An antibody Fv against a sigma factor 70 region 4 domain

The starting design was an antibody Fv that sat on a largely helical face of its target, an RNA polymerase sigma factor 70 region 4 type 2 domain-containing protein. All structures and outcomes here were predicted by computer, and none was checked by experiment.

Target: MLLDLLDRLPEERREAFVLTQLLGLPYTEAAALGDCPVGTVRSRVARARMTLTALIADAEEVVRPYE

Starting design: VH: EVQLQQSGAELVRAGSSVKMSCKASGYTFTSSIMNWVKQRPGQGLEWIGYIYPKVGYTKYNEKFKGKTTLTVDKSSSTAYMQLRSLTSEDSAVYFCARQRLTETPGKLDYWGQGTTLTVSS VL: DIQMTQTTSSLSASLGDRVTISCRASQDIDDNLNWYQQKPDGTVSLLIYYASNLKSGVPSRFSGSGSGTDYSLTISNLEQEDIATYFCQQYKKLPRTFGGGTKLEIK

Predicted structure:
């Protein structure tokens, strides 16, 4: 489940991802909520996307044992 | 004029819960973050957490997780804080304070008058 | 958590004096520091943000200075209305934390 995968992220990356990607907030608002510069929000979201993409791929591999 | 009007003083028994309010006026409620701060007599201020009314997102100081629940009613421009399992350590003045979303974080530019909570055994 | 220390808990001064209130952070906070005033009736107001910026409407006799871990609030030409408790607050890192306050009294 996506919620389980989000729990594997460092808290700050999870927060930035949830605020911008799930709640749809502008990066400037997410920055204010996270007490950080906007550039930090961008890097956190980018790193969160990379990690989640890898975790989703690994989960799909487990479901397909002969692949 | 930005104003934050908080609910009146509360006297409650230990073990119970209380819910206090903070009514905002003079600005667009959903465009700012609402913070809550605790002040015990003769002690400093403690940041409890915040809520962003636009989407209901909350962030808590770990010390207050499990103790507090922050909510809003957008239609009445009112923020609420519920405290549960009250003990004498919860006796304090509680403030709501506004944080503008478009500025650097942490700046609490307008404060409510405070709500005094007294917890009796 | 970043600890904020105001070593002077109470301070007495005369009208017209220059007063300096100190605040120290347990680590570098890069000027992410605010000053608040709490009047005797309990009313809290923001005075200074980002270490040295005066909030609109605050008298110019208030000023903030410092950097890194050491910050100060200076009140020049002290007035009766300045009787209050003054708190510093950092916002470099969550949770936001406050100093213990410095109570200013007029002799």
């Amino acid at each position: 489940m996506l919620l389980d995968l989000l729990d594997r992220l460092p808290e700050e990356r999870r927060e930035a991802f949830v605020l911008t990607q799930l709640l749809g907030l502008p990066y400037t608002e997410a920055a204010a909520l996270g007490d950080c510069p906007v550039g930090t929000v961008r890097s956190r979201v980018a790193r969160a996307r990379m990690t989640l993409t890898a975790l989703i791929a690994d989960a799909e591999e487990v479901v397909r044992p002969y692949e | 004029e930005v104003q934050l009007q908080q609910s009146g003083a509360e006297l409650v028994r230990a073990g119970s819960s209380v819910k206090m309010s903070c009514k905002a006026s003079g600005y667009t409620f959903t465009s700012s973050i609402m913070n809550w701060v605790k002040q015990r007599p003769g002690q400093g201020l403690e940041w409890i957490g915040y809520i962003y009314p636009k989407v209901g997102y909350t962030k808590y100081n770990e010390k207050f997780k499990g103790k507090t629940t922050l909510t809003v009613d957008k239609s009445s421009s009112t923020a609420y804080m519920q405290l549960r399992s009250l003990t004498s350590e919860d006796s304090a003045v509680y403030f709501c304070a506004r944080q503008r979303l478009t500025e650097t974080p942490g700046k609490l530019d307008y404060w409510g008058q405070g709500t005094t909570l007294t917890v009796s055994s | 958590d970043i600890q904020m220390t105001q070593t002077t808990s109470s301070l007495s001064a005369s009208l017209g004096d220059r007063v300096t209130i100190s605040c120290r952070a347990s680590q570098d906070i890069d000027d992410n520091l605010n000053w608040y005033q709490q009047k005797p009736d309990g009313t809290v107001s923001l005075l200074i943000y980002y270490a040295s910026n005066l909030k609109s409407g605050v008298p110019s006799r208030f000023s903030g200075s410092g950097s890194g871990t050491d910050y100060s609030l200076t009140i020049s030409n002290l007035e009766q209305e300045d009787i209050a408790t003054y708190f510093c607050q950092q916002y470099k890192k969550l949770p936001r934390t406050f100093g213990g306050g410095t109570k200013l009294e007029i002799k």

Numbering runs sequentially along each chain rather than by an antibody scheme, and binder residues are labelled heavy or light. Heavy CDR-H2 covered target Leu19, Leu23, Leu25 and Leu33 and offered lysines to nearby glutamates. CDR-H3 lay against target Glu29 and Ala32, while light CDR-L3 met the loop holding target Asp35. Each design was built on, and compared with, the best so far, called the baseline.

The first design combined heavy I33M and L101Y, where the isoleucine had touched target Leu33 and the leucine target Glu29. Introducing them gave a predicted decline in binding. No reliable pose emerged, so crowding by the longer side chains was only a guess. The start remained the baseline.

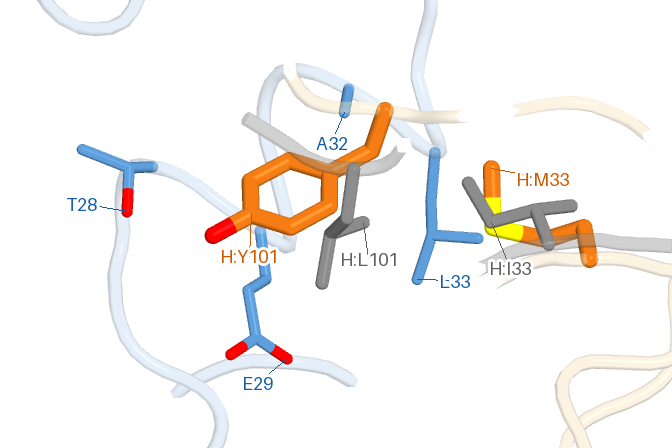
Heavy L101Y and I33M near target Glu29 and Leu33, with old side chains gray, new ones orange and target residues blue. Dashes in these pictures mark polar contacts in a single prediction; the description keeps to bonds found in a majority of the models.

Next came heavy Y52K and Y57L with light R96N. Heavy Tyr52 had hydrogen-bonded to target Glu29 and heavy Tyr57 to target Glu15, both also covering leucines, while light Arg96 had paired with target Asp35. The computed call was much weaker binding, and the set was dropped. The binder could not be placed with confidence, plausibly because aromatic packing and a salt bridge vanished together.

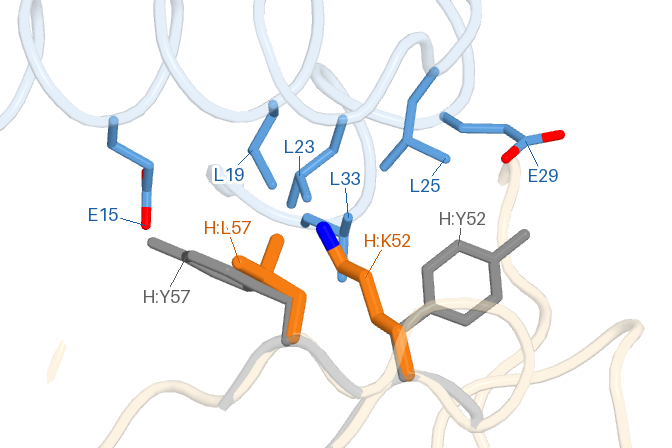
Heavy Y52K and Y57L, laid onto the earlier pose, near target Glu15, Leu25 and Glu29.

Heavy Y52F removed the hydroxyl bonded to target Glu29, and light L94F replaced a leucine resting on target Asp35. Should the binder carry both, the prediction ran, its affinity would rise sharply. Heavy Phe52 lay against target Leu25, Glu29 and Leu33, light Phe94 covered target Gly34 and Asp35, and the heavy Gly106 backbone bonded to that aspartate. Glycine leaves room for a flat ring, which may have helped, though neither substitution was tried alone. This became the baseline.

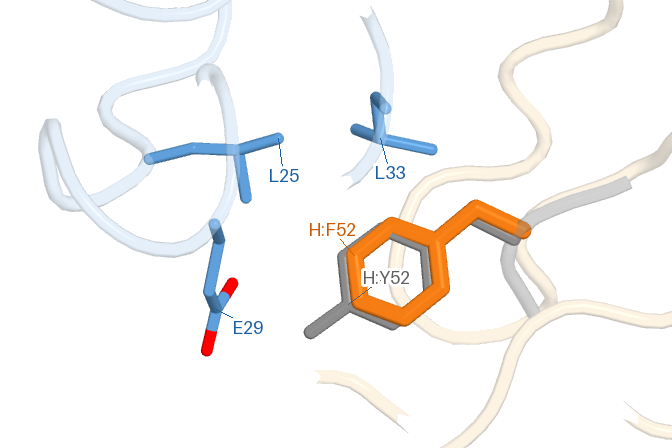
Heavy Y52F beside target Leu25, Glu29 and Leu33.

Heavy I33Y and Y57W enlarged the residues meeting target Leu33 and Glu15, respectively. This mutant was expected to bind far less avidly than the baseline and was discarded. It had no dependable pose; perhaps the rings did not fit.

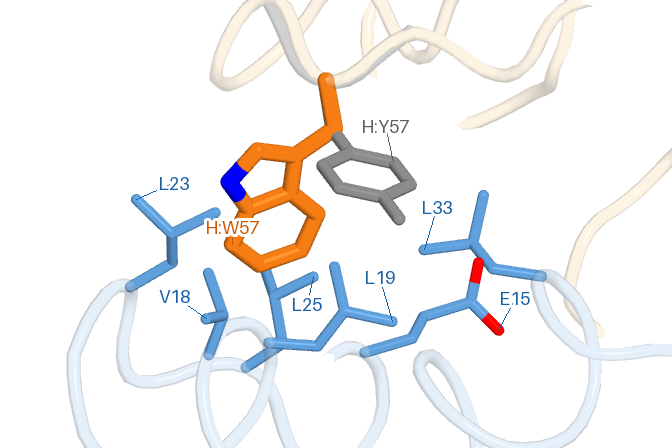
Heavy Y57W, laid onto the earlier pose, near target Glu15, Leu19 and Leu23.

Heavy Y57F removed the hydroxyl serving target Glu15, while light F94Y added one to the ring over target Gly34 and Asp35. The takeaway was that predicted binding deteriorated greatly. Heavy Phe57 still packed but lost its hydrogen bond. Light Tyr94 bonded to the target Leu33 backbone but left Gly34, and heavy Gly106 released target Asp35. The new bond apparently could not repay these losses, and the baseline stood.

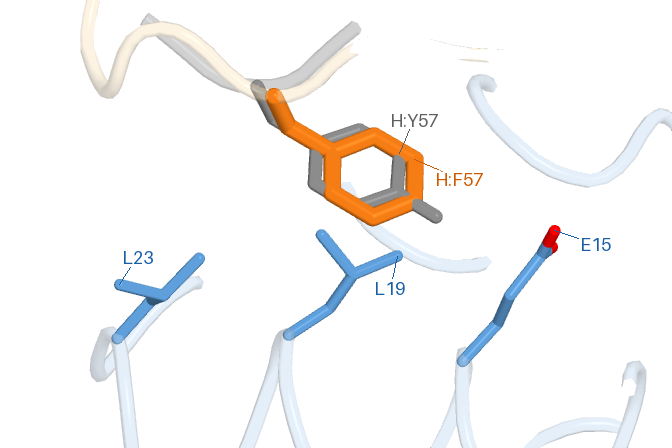
Heavy Y57F beside target Glu15, Leu19 and Leu23.

Heavy L101V shortened a side chain on target Glu29, and light K92R changed one with no lasting target contact. Introducing them brought a predicted improvement in binding. Heavy Val101 touched target Ala32 as well as Glu29, while light Arg92 stayed clear. A compact branched residue may have nestled better against the helix, although credit could not be divided. Both were carried forward.

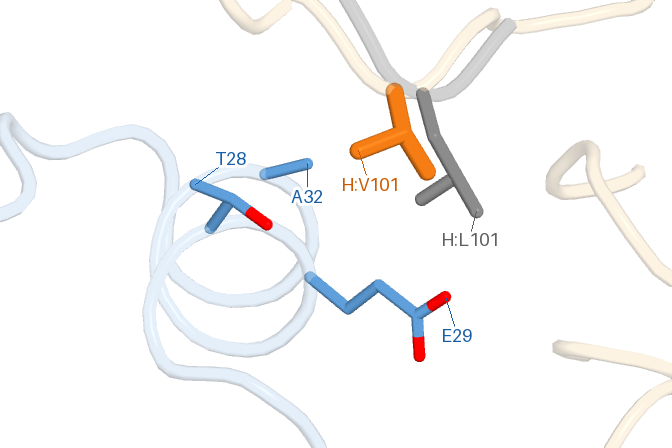
Heavy L101V near target Thr28, Glu29 and Ala32.

Heavy I33Q and Y50H came with light F94S. The isoleucine had touched target Ala32 and Leu33, the tyrosine had packed against Leu33 and bonded to its backbone, and the phenylalanine had covered target Gly34 and Asp35. Binding was computed to be greatly weakened, so none was kept. The pose was uncertain, but polar replacements would plausibly cover this nonpolar patch poorly.

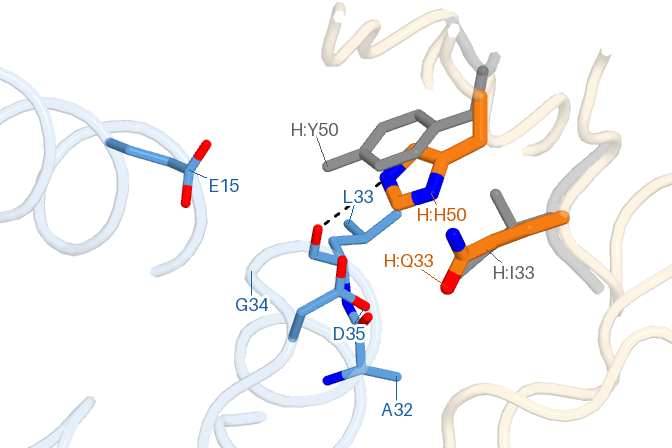
Heavy Y50H and I33Q near target Ala32, Leu33 and Gly34.

Heavy F52Y restored the hydroxyl on the ring beside target Glu29, and light F94I removed the ring over target Gly34. With both aboard, affinity was predicted to fall steeply. Heavy Tyr52 regained its bond to Glu29, but light Ile94 only grazed target Asp35, which also lost heavy Gly106 and light Tyr91. That suggested the light-chain ring helped organize the contacts around this loop. The baseline stayed.

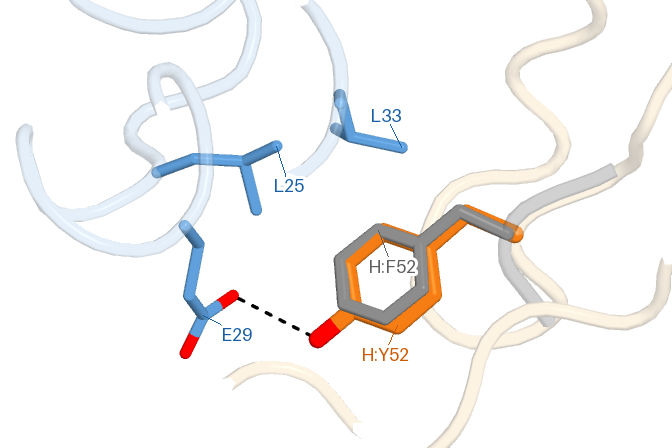
Heavy F52Y beside target Leu25, Glu29 and Leu33.

Heavy I33T and Y50D altered residues that both pressed on target Leu33. The mutant was expected to bind much less avidly and was set aside. Heavy Thr33 scarcely reached the leucine and heavy Asp50 made no stable contact. Heavy Lys59 picked up the backbone bond, which probably could not replace the hydrophobic cover.

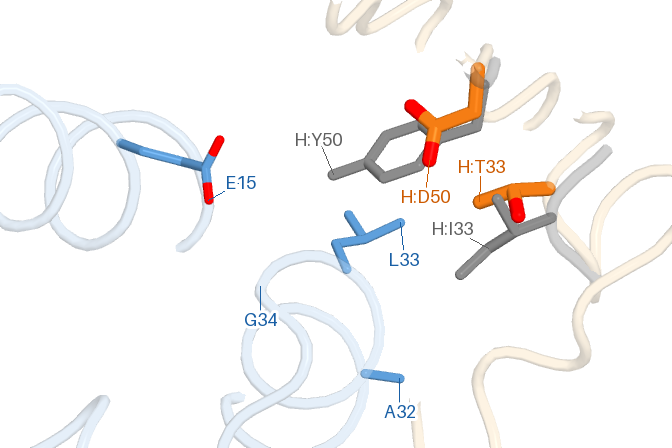
Heavy I33T and Y50D near target Ala32 and Leu33.

Heavy Y50R replaced the tyrosine on target Leu33, and heavy K59E reversed a charge that had paired with target Glu11 and Glu15 at the start. The takeaway was a severe predicted loss of binding, leaving the baseline in place. No trustworthy pose appeared, though repulsion between glutamates was a reasonable suspect.

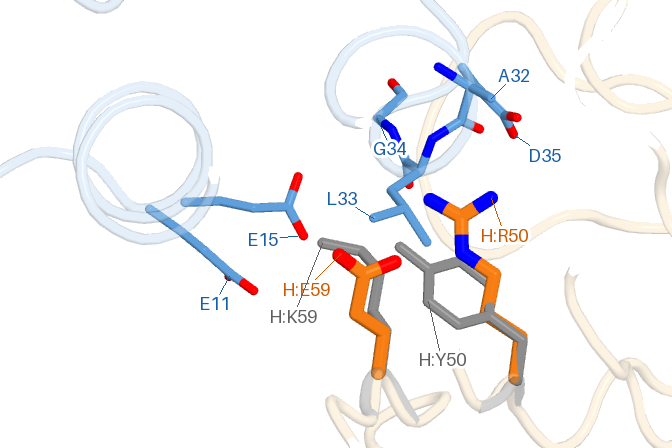
Heavy Y50R and K59E, laid onto the earlier pose, near target Glu11, Glu15 and Leu33.

Heavy Y50W and light Y91W exchanged the tyrosines on target Leu33 and Asp35, respectively. Introducing them produced a large predicted decline. Both tryptophans still packed, but the bond to the Leu33 backbone disappeared, as did that from heavy Tyr57 to target Glu15. Extra bulk may have nudged neighbors out of place. Neither was retained.

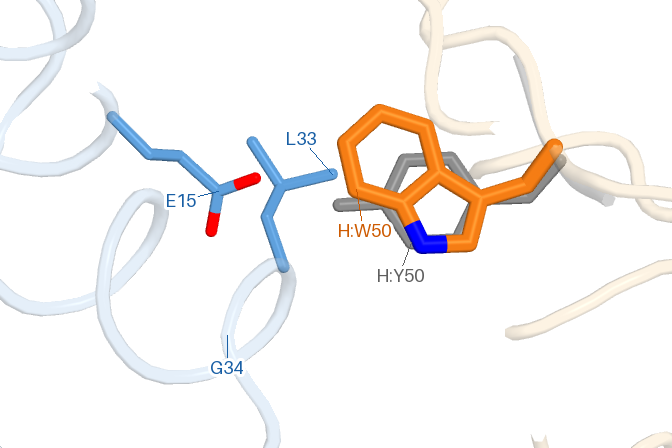
Heavy Y50W near target Glu15, Leu33 and Gly34.

Heavy P105I and light Y91R changed residues that both lay against target Asp35. The computed call was weaker binding, and the baseline held. Light Arg91 formed a salt bridge with the aspartate, but heavy Ile105 drifted out of contact and heavy Gly106 lost its bond. Proline may have been holding the loop in shape.

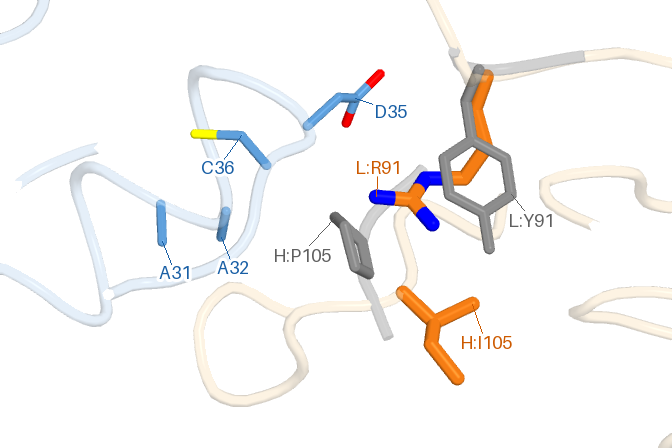
Heavy P105I and light Y91R near target Asp35 and Cys36.

Heavy F52H and V101T made polar the ring on target Leu25, Glu29 and Leu33 and the valine on target Glu29 and Ala32. Were the binder to carry them, its modelled affinity would fall. Heavy His52 hydrogen-bonded to Glu29, while heavy Thr101 lost Ala32. Nonpolar packing seemed worth more here than the added bond, and the pair was dropped.

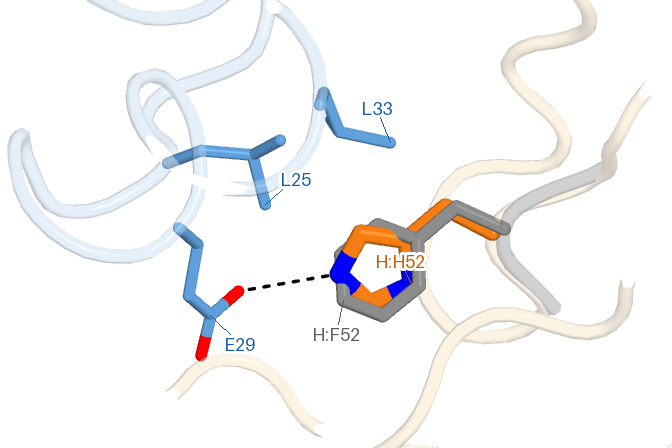
Heavy F52H beside target Leu25, Glu29 and Leu33.

Heavy I33V and Y50A trimmed residues on target Leu33, and light R96Y removed the charge paired with target Asp35. This mutant was predicted to bind far less avidly and was not kept. Its placement was unresolved, perhaps because both anchors were weakened at once.

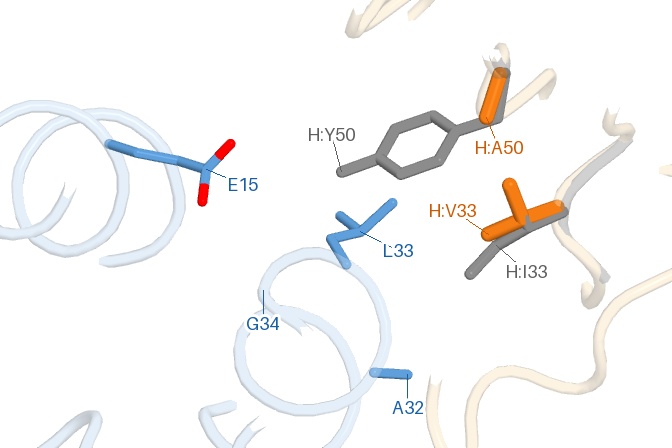
Heavy I33V and Y50A, laid onto the earlier pose, near target Ala32 and Leu33.

Heavy R100P and T104P and light D31N all changed residues with no persistent target contact. The takeaway was that predicted binding improved. Only heavy Pro100 even brushed the target, at Ala32, but heavy Glu103 now bonded to the target Val38 backbone and heavy Tyr57 reached target Leu33. Prolines restrict the backbone and may have steadied CDR-H3, though no substitution was isolated. This became the baseline.

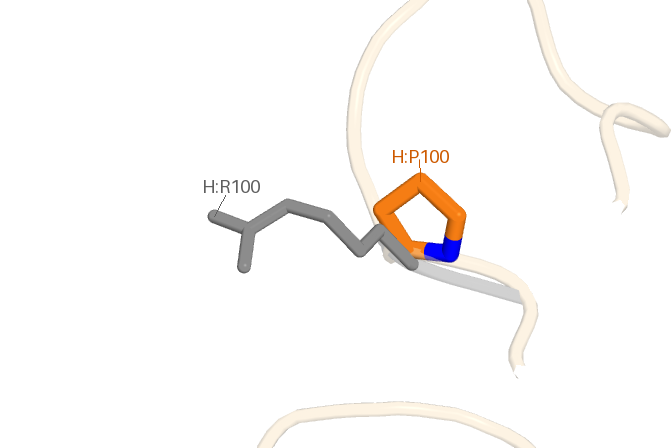
Heavy R100P, with no target residue close enough to be drawn.

Heavy I33R and V101R put long charged side chains where nonpolar ones had touched target Ala32, and heavy Y57F removed the hydroxyl bonded to target Glu15. Introducing them caused a steep predicted decline, so the baseline remained. No convincing pose was found; arginine probably suited these snug positions poorly.

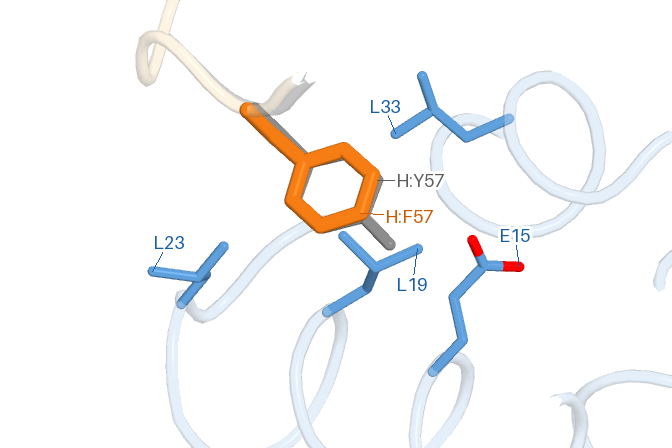
Heavy Y57F, laid onto the earlier pose, near target Glu15, Leu19 and Leu33.

Heavy F52L and light F94R removed the rings over target Leu25, Glu29 and Leu33 and over target Gly34 and Asp35, respectively. The computed call was much weaker binding. Heavy Leu52 kept the leucines but lost Glu29, and light Arg94 left the loop to pair with target Glu15. A salt bridge again seemed a poor trade for packing, and both were discarded.

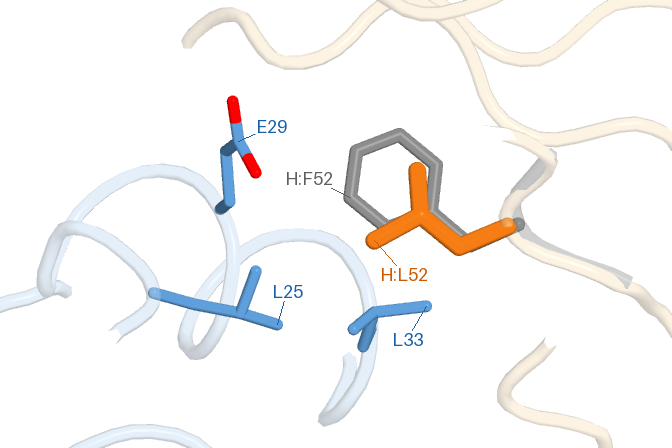
Heavy F52L beside target Leu25, Glu29 and Leu33.

Heavy V55F enlarged a valine on target Leu25, and heavy P105L replaced the proline on target Asp35 and Cys36. With both present, affinity was expected to fall sharply. The binder adopted a different pose, with heavy Phe55 on target Leu6, Arg14 and Val18 and heavy Leu105 on target Leu22. The original fit may not have tolerated the changes, and they were dropped.

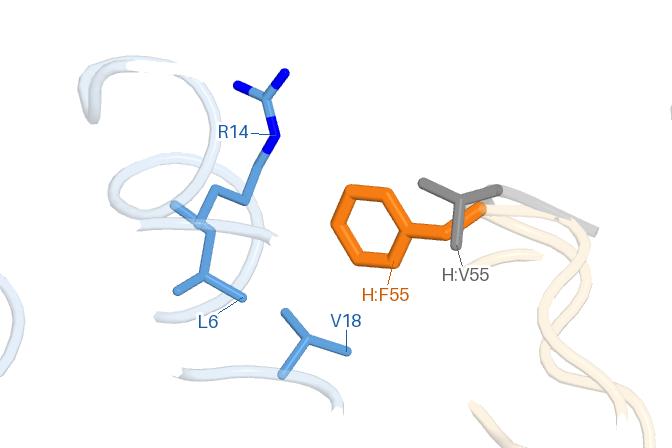
Heavy V55F near target Leu6, Arg14 and Val18, with the old binder laid onto the new pose.

The best design overall carried heavy Y52F, R100P, L101V and T104P with light D31N, K92R and L94F. It had a confidently modelled interface and was predicted to bind far better than the start.

Final design: VH: EVQLQQSGAELVRAGSSVKMSCKASGYTFTSSIMNWVKQRPGQGLEWIGYIFPKVGYTKYNEKFKGKTTLTVDKSSSTAYMQLRSLTSEDSAVYFCARQPVTEPPGKLDYWGQGTTLTVSS VL: DIQMTQTTSSLSASLGDRVTISCRASQDIDNNLNWYQQKPDGTVSLLIYYASNLKSGVPSRFSGSGSGTDYSLTISNLEQEDIATYFCQQYRKFPRTFGGGTKLEIK

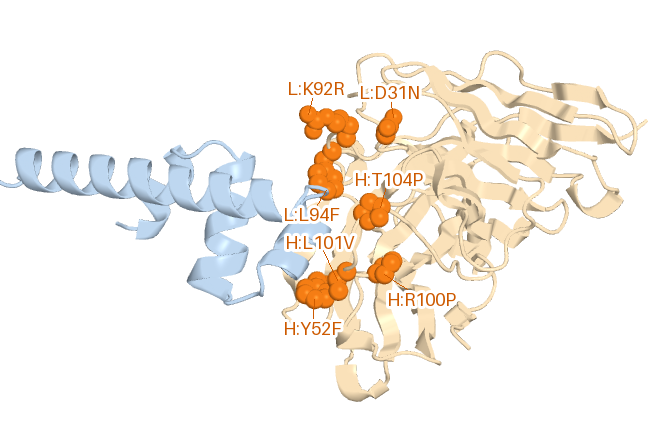
The final complex, with the target pale blue, the binder pale orange and side chains differing from the start as orange spheres.

The predictions favored close nonpolar cover of target Leu25, Ala32 and Leu33, supplied by heavy Ile33, Phe52 and compact Val55 and Val101. They favored tyrosine at heavy 50 and 57, whose hydroxyls reached the target Leu33 backbone and Glu15. Around target Gly34 and Asp35 they preferred phenylalanine at light 94, tyrosine at light 91 and proline at heavy 105, within a proline-rich CDR-H3. Positive charges at heavy 54, heavy 59 and light 96 matched target Glu29, Glu15 and Asp35. Because substitutions always came in groups, these preferences remain inferences. What the predictions disfavored was extra bulk or polarity around target Leu33, loss of those tyrosine hydroxyls or charge pairs, and new polar bonds bought at the expense of packing.